Researcher: The target is the bacterial DNA starvation/stationary phase protection protein, Dps.

Target sequence: MTRATVKSSVPNVAVRTSTPSALNETSRERIVAALNERLAEGIDLHSQVKVAHWNVKGPGFPTLHPLFETFATALAQWNDELAERAVILGGTACGTTRIAARTSRLAELPLEVQRDVELAELLIARFDAFSEGLRDTRLMAEESGDIDTADLLTGILQQHEKHGWFLRATLGV

Starting binder sequence: SLKEKLIAQVAERYSQGASEEDYNDEEYEEYFKMMTRFFAAMNGEEISEEQVKEIVKILREMKKNGELSANQ

All structures and binding effects discussed here come from computer models of the interface, not from measurements.

What does Tyr23Phe, in a loop of the binder, do?

Modeller: It is predicted to stabilize the complex greatly. The starting design has no reliable placement on Dps, whereas the new Phe23 rests against the target's Pro59 and Pro62. The edit removes only a hydroxyl. Aromatic rings sit well against prolines, and the hydroxyl may be costly to accommodate in this nonpolar spot. This design becomes the parent sequence.

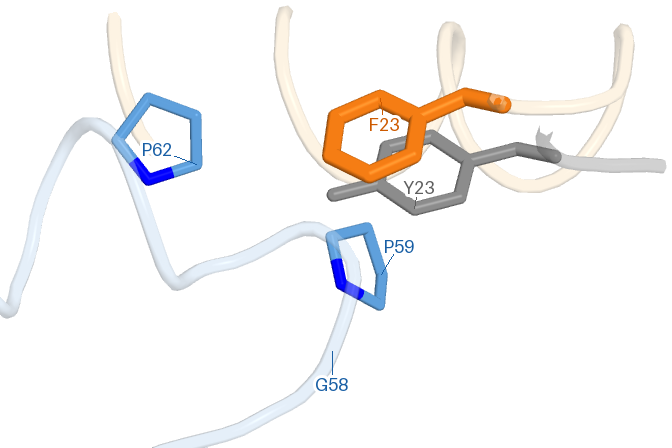
Tyr23Phe is shown with the old side chain in gray, the new one in orange, and the target's Gly58, Pro59 and Pro62 in blue. Each close-up shows one of several predicted models, with close polar atoms joined by dashes; a bond that most other predictions lack is treated as absent in the text.

Researcher: What about Ala41Thr, in the binder's second helix?

Modeller: That is expected to reduce affinity sharply. Ala41 lies against the target's Phe166, and with threonine the model no longer settles on a binding arrangement. The added branch and hydroxyl may not fit so close to the ring. Alanine stays.

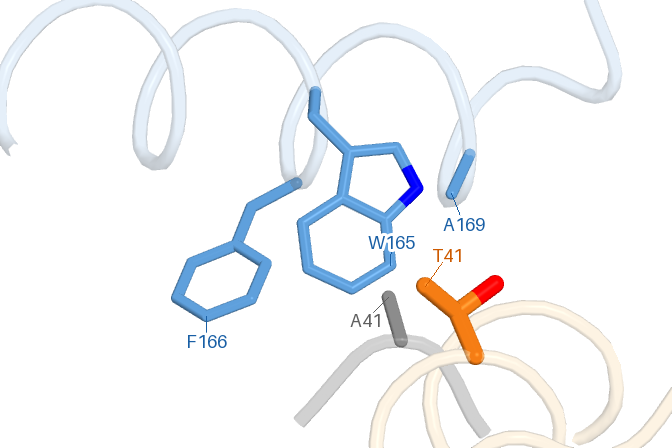
Ala41Thr is shown with the target's Trp165, Phe166 and Ala169.

Researcher: And Phe38Tyr, on the same helix?

Modeller: Predicted binding is essentially unchanged. Both rings touch the target's Thr63 and Leu67, so this position seems to have room for a hydroxyl without profiting from it. The parent sequence keeps Phe38.

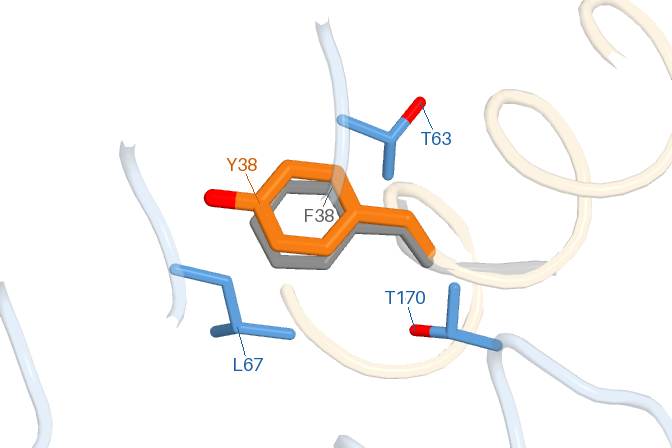
Phe38Tyr appears with the target's Thr63, Leu67 and Thr170.

Researcher: How does Ala41Ile fare?

Modeller: It is computed to be highly unfavorable. Alanine's contact with the target's Phe166 gives way to an uncertain placement of the whole binder. Isoleucine is nonpolar and would normally suit an aromatic neighbor, so its branched bulk is the likely problem. The edit is dropped.

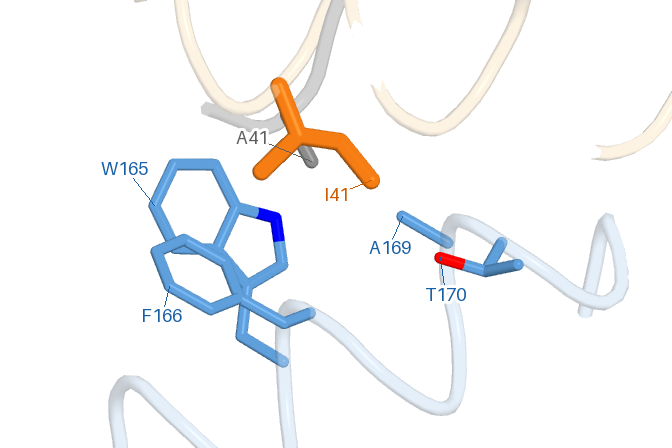
Ala41Ile is drawn beside the target's Trp165, Phe166, Ala169 and Thr170.

Researcher: What happens with Met34Ala, also in the second helix?

Modeller: The edit is predicted to diminish binding greatly. Met34 reaches the target's Gly60 and Thr170, which are far apart in sequence, while the alanine design finds no dependable position. A methyl group is probably too short to fill the space between those two parts of the site. Met34 is retained.

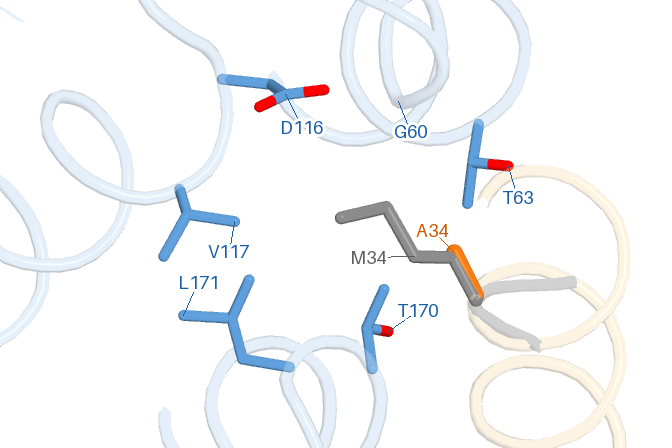
Met34Ala is overlaid on the parent sequence's pose, with the target's Gly60, Thr63, Val117, Thr170 and Leu171.

Researcher: What is the effect of Arg37Lys, about a turn further along?

Modeller: It is predicted to destabilize the complex severely. Arg37 lies along the target's Ala169, Thr170, Leu171 and Gly172, where a helix ends, and forms a hydrogen bond to the Thr170 backbone. With lysine, the binder's placement becomes unreliable. Both are positively charged, so arginine's longer reach and flat guanidinium group may be what matters. Arginine stays.

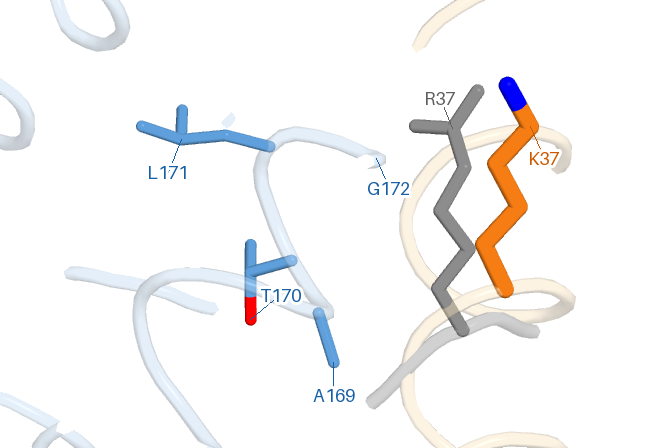
Arg37Lys is shown with the target's Ala169, Thr170, Leu171 and Gly172.

Researcher: Back in the binder's loop, what does Phe23Ala do?

Modeller: It is expected to reduce affinity by a wide margin. The ring that covers the target's Pro59 and Pro62 is gone, and no convincing complex forms in the model. This suggests that the gain from Tyr23Phe depends on having the ring there, as well as on losing the hydroxyl. Phe23 remains.

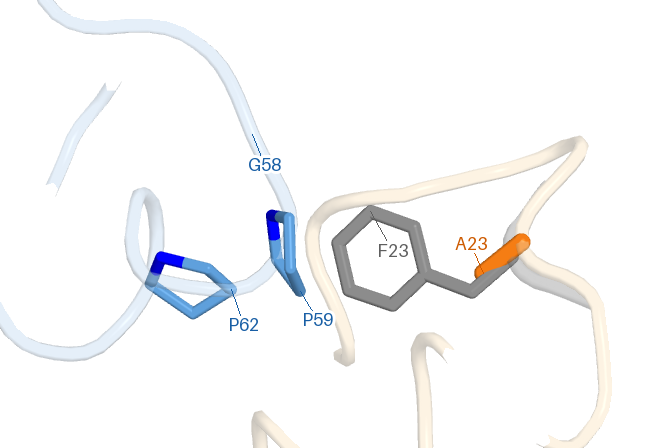
Phe23Ala is overlaid on the parent sequence's pose, with the target's Gly58, Pro59 and Pro62.

Researcher: And Glu30Asp, in the second helix?

Modeller: This edit is computed to be strongly unfavorable. Asp30 touches the target's Pro59 just as Glu30 does, but the binder's Arg37 loses its contact with the target's Ala169 and its hydrogen bond to the Thr170 backbone. Aspartate is shorter and less suited to a helix, so it might shift how this segment sits, although the contacts alone do not establish the cause. Glu30 is kept.

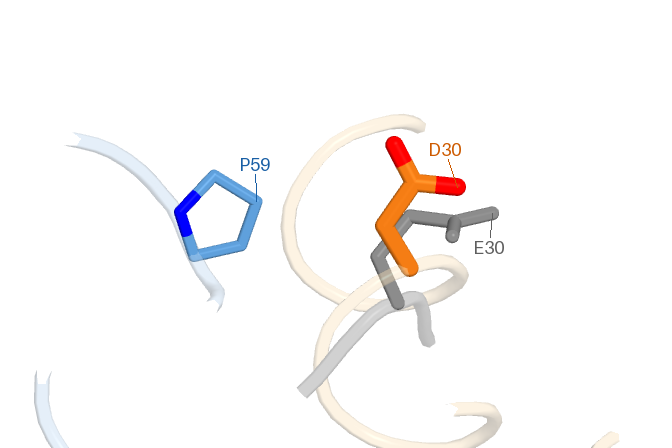
Glu30Asp appears beside the target's Pro59.

Researcher: How about Arg37His?

Modeller: It is predicted to diminish binding steeply. Arginine's contacts from Ala169 to Gly172 of the target are replaced by an ill-defined arrangement. Histidine offers a flat group that can form hydrogen bonds, but it is shorter and mostly neutral, and probably cannot lie along the helix end in the same way. The parent sequence is unchanged.

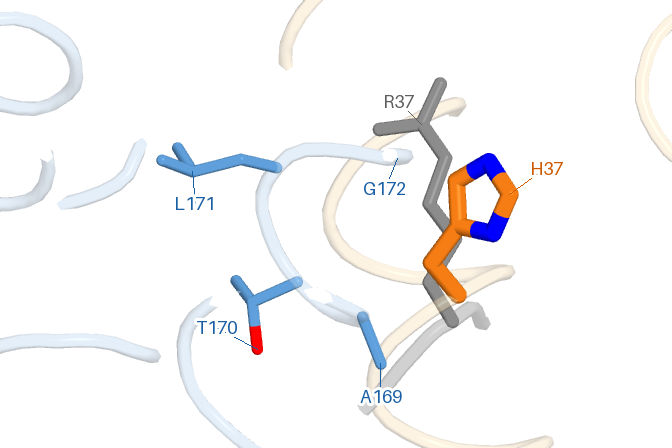
Arg37His is drawn with the target's Ala169, Thr170, Leu171 and Gly172.

Researcher: What does Ala41Ser give?

Modeller: Serine is predicted to destabilize the complex greatly. Ala41 meets the target's Phe166, but the serine design has no trustworthy pose. Serine is only a little larger, so bulk may not be the whole story. Taken with threonine and isoleucine, it suggests that this position needs to be both small and nonpolar. Alanine stays.

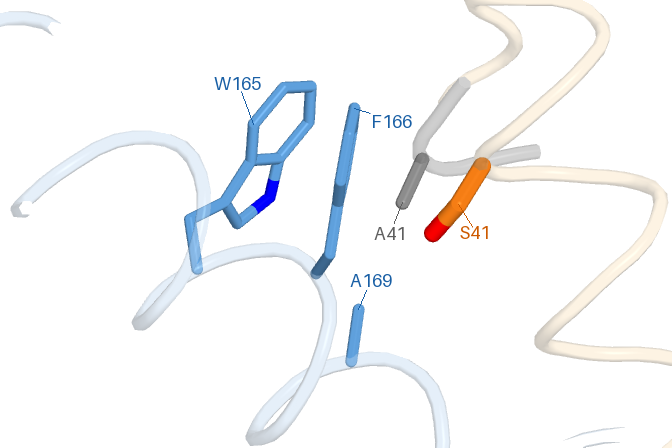
Ala41Ser is shown with the target's Trp165, Phe166 and Ala169.

Researcher: What about Phe23Met?

Modeller: A large reduction in affinity is expected. Met23 still touches the target's Pro59 but misses Pro62. The binder's Ala18 also comes away from Pro62, and its Met35 from the target's Thr63. A flexible nonpolar chain appears to be a poor substitute for a broad ring across both prolines, so Phe23 is retained.

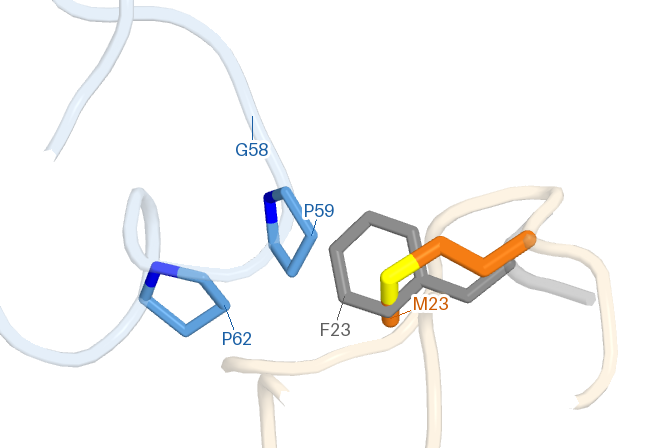
Phe23Met appears with the target's Gly58, Pro59 and Pro62.

Researcher: How does Met42Gln, late in the second helix, turn out?

Modeller: It is predicted to boost binding. Gln42 lies against the target's Phe166, as methionine does, and the differences appear elsewhere. The binder's Phe38 now meets Phe166 too, and its Met34 gains the target's Thr63 and Leu64. Meanwhile, the binder's Ala18 leaves the target's Pro62, and Arg37 gives up the target's Ala169 and the hydrogen bond to Thr170.

Glutamine has a similar length with a polar tip, and may let the helix settle with its nonpolar residues better seated. Since the design improves without that hydrogen bond, losing it is unlikely to explain the Glu30Asp result by itself. The Tyr23Phe/Met42Gln design is now the parent sequence.

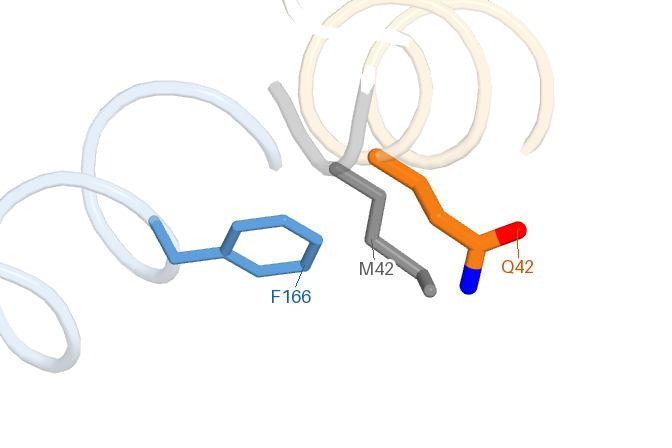
Met42Gln is drawn beside the target's Phe166.

Researcher: And Met35Gln, earlier in that helix?

Modeller: It is expected to enhance affinity greatly. Met35 only rests against the target's Thr63, whereas Gln35 keeps that contact and adds a hydrogen bond to it. The binder's Arg13, in the first helix, also forms a hydrogen bond to the backbone of the target's Pro62, and Ala18 returns to that proline. An amide is a natural partner for threonine, and the pairing may help seat the neighboring parts of the binder. The edit joins the parent sequence.

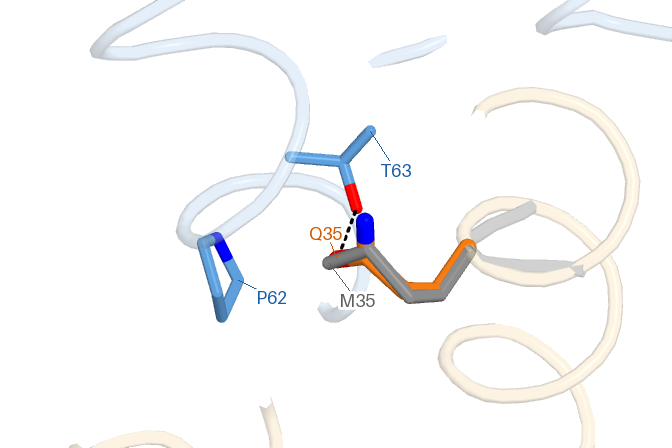
Met35Gln is shown with the target's Pro62 and Thr63.

Researcher: What does Arg37Asp do to this parent sequence?

Modeller: It is computed to be very unfavorable. Arg37 here touches the target's Thr170, Leu171 and Gly172, and with aspartate the model cannot place the binder with confidence. Aspartate is short, and its negative charge suits the carbonyl-rich end of a helix poorly. Since lysine and histidine also fall short, the position seems to depend on arginine's shape as well as any charge effect. Arg37 stays.

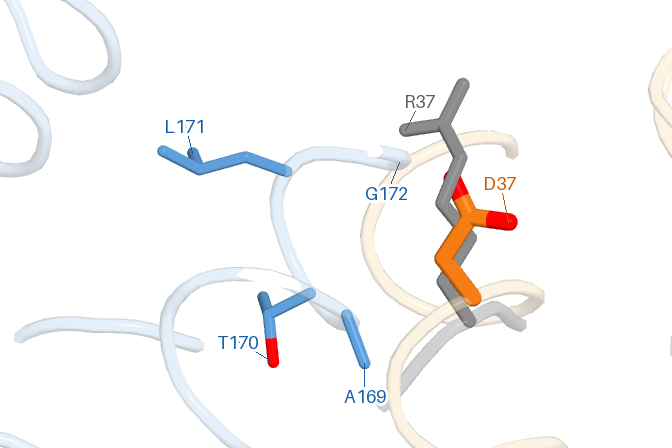
Arg37Asp appears with the target's Ala169, Thr170, Leu171 and Gly172.

Researcher: What about Met34Phe?

Modeller: It is predicted to diminish binding. Met34 touches the target's Gly60, Thr63, Leu64 and Thr170. Phe34 keeps Gly60 and Thr170 but trades the others for Pro59, Asp116, Val117 and Leu171. The binder's Phe38 and Gln42 also both lose the target's Phe166. The rigid ring may push the helix out of position, so touching more of the target locally need not help. Methionine is kept.

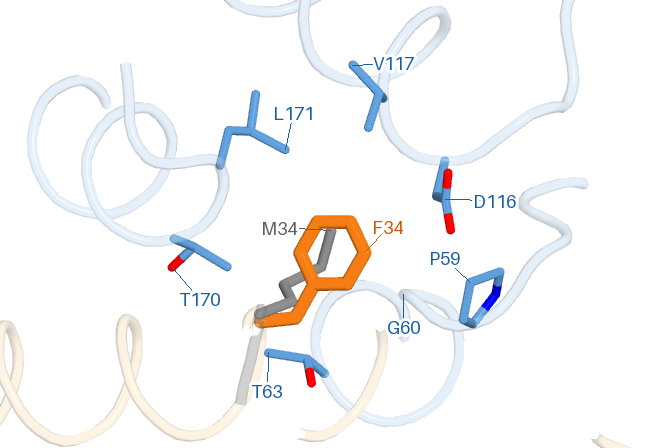
Met34Phe is drawn with the target's Pro59, Gly60, Thr63, Asp116, Val117, Thr170 and Leu171.

Researcher: How does Phe23His fare?

Modeller: Histidine is predicted to destabilize the complex substantially. Phe23 now spans the target's Gly58, Pro59 and Pro62, while the histidine design has no well-defined pose. Its ring is aromatic but smaller and more polar. Together with tyrosine, alanine and methionine, this points to a need for a fully nonpolar ring. Phe23 remains.

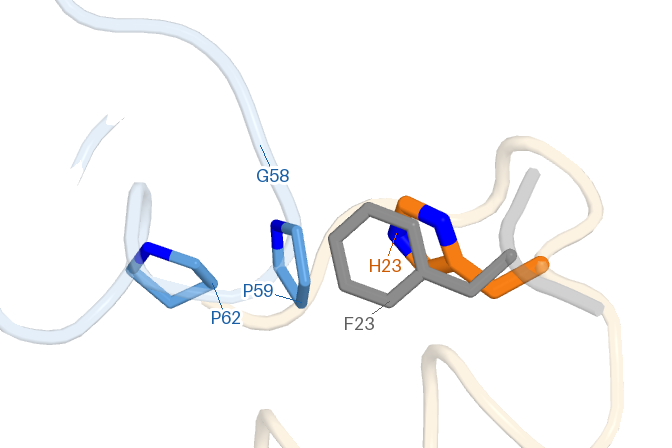
Phe23His is shown with the target's Gly58, Pro59 and Pro62.

Researcher: And Phe38Ile?

Modeller: That is expected to reduce affinity. Ile38 keeps phenylalanine's contacts with the target's Thr63 and Phe166 and adds Thr170. The binder's Arg37 even regains the target's Ala169 and the hydrogen bond to the Thr170 backbone, so the contacts do not explain the decline. Given that tyrosine is tolerated in an earlier parent sequence, a flat ring may fit here better than a branched chain. The edit is not carried forward.

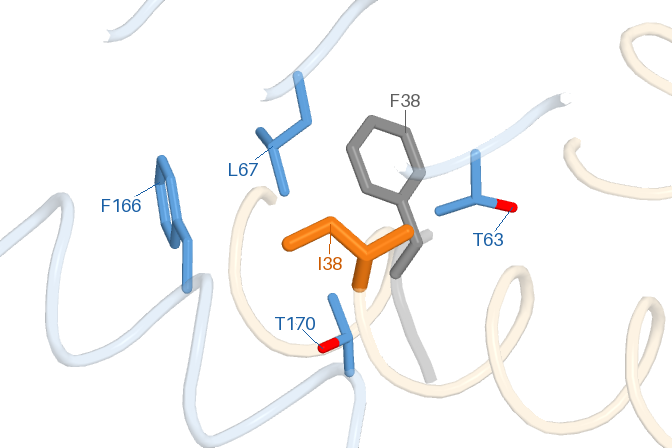
Phe38Ile appears with the target's Thr63, Leu67, Phe166 and Thr170.

Researcher: Which design is best overall?

Modeller: It is Tyr23Phe/Met35Gln/Met42Gln. It is predicted to bind far better than the starting design, and its interface is modelled with confidence.

Final binder sequence: SLKEKLIAQVAERYSQGASEEDFNDEEYEEYFKMQTRFFAAQNGEEISEEQVKEIVKILREMKKNGELSANQ

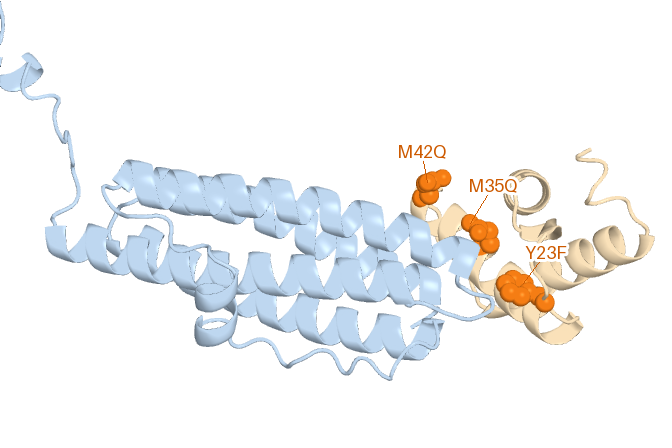
The final complex is shown with the target in pale blue, the binder in pale orange, and the side chains that differ from the start as orange spheres.

Researcher: What does this target want from a binder?

Modeller: The predictions favor covering two patches of Dps, one from Gly58 to Leu64 and the other from Phe166 to Gly172. On the first, they favor a nonpolar ring at binder position 23 across the target's Pro59 and Pro62, and glutamine at 35 to form a hydrogen bond with the target's Thr63. Glutamate is preferred to aspartate at 30. The binder's Arg13, Ala18, Glu21, Glu27 and Tyr31 also meet these prolines, though no edit tests them.

Between the patches, the predictions favor a long, flexible methionine at binder position 34 and an aromatic ring, phenylalanine or tyrosine, at 38. On the second patch, they favor arginine at 37 along the end of the target's helix, with a small, nonpolar alanine at 41 and glutamine at 42 against the target's Phe166.

They argue against polar or nonaromatic side chains at 23, alanine or a bulky ring at 34, lysine, histidine or aspartate at 37, isoleucine at 38, and added bulk or polarity at 41.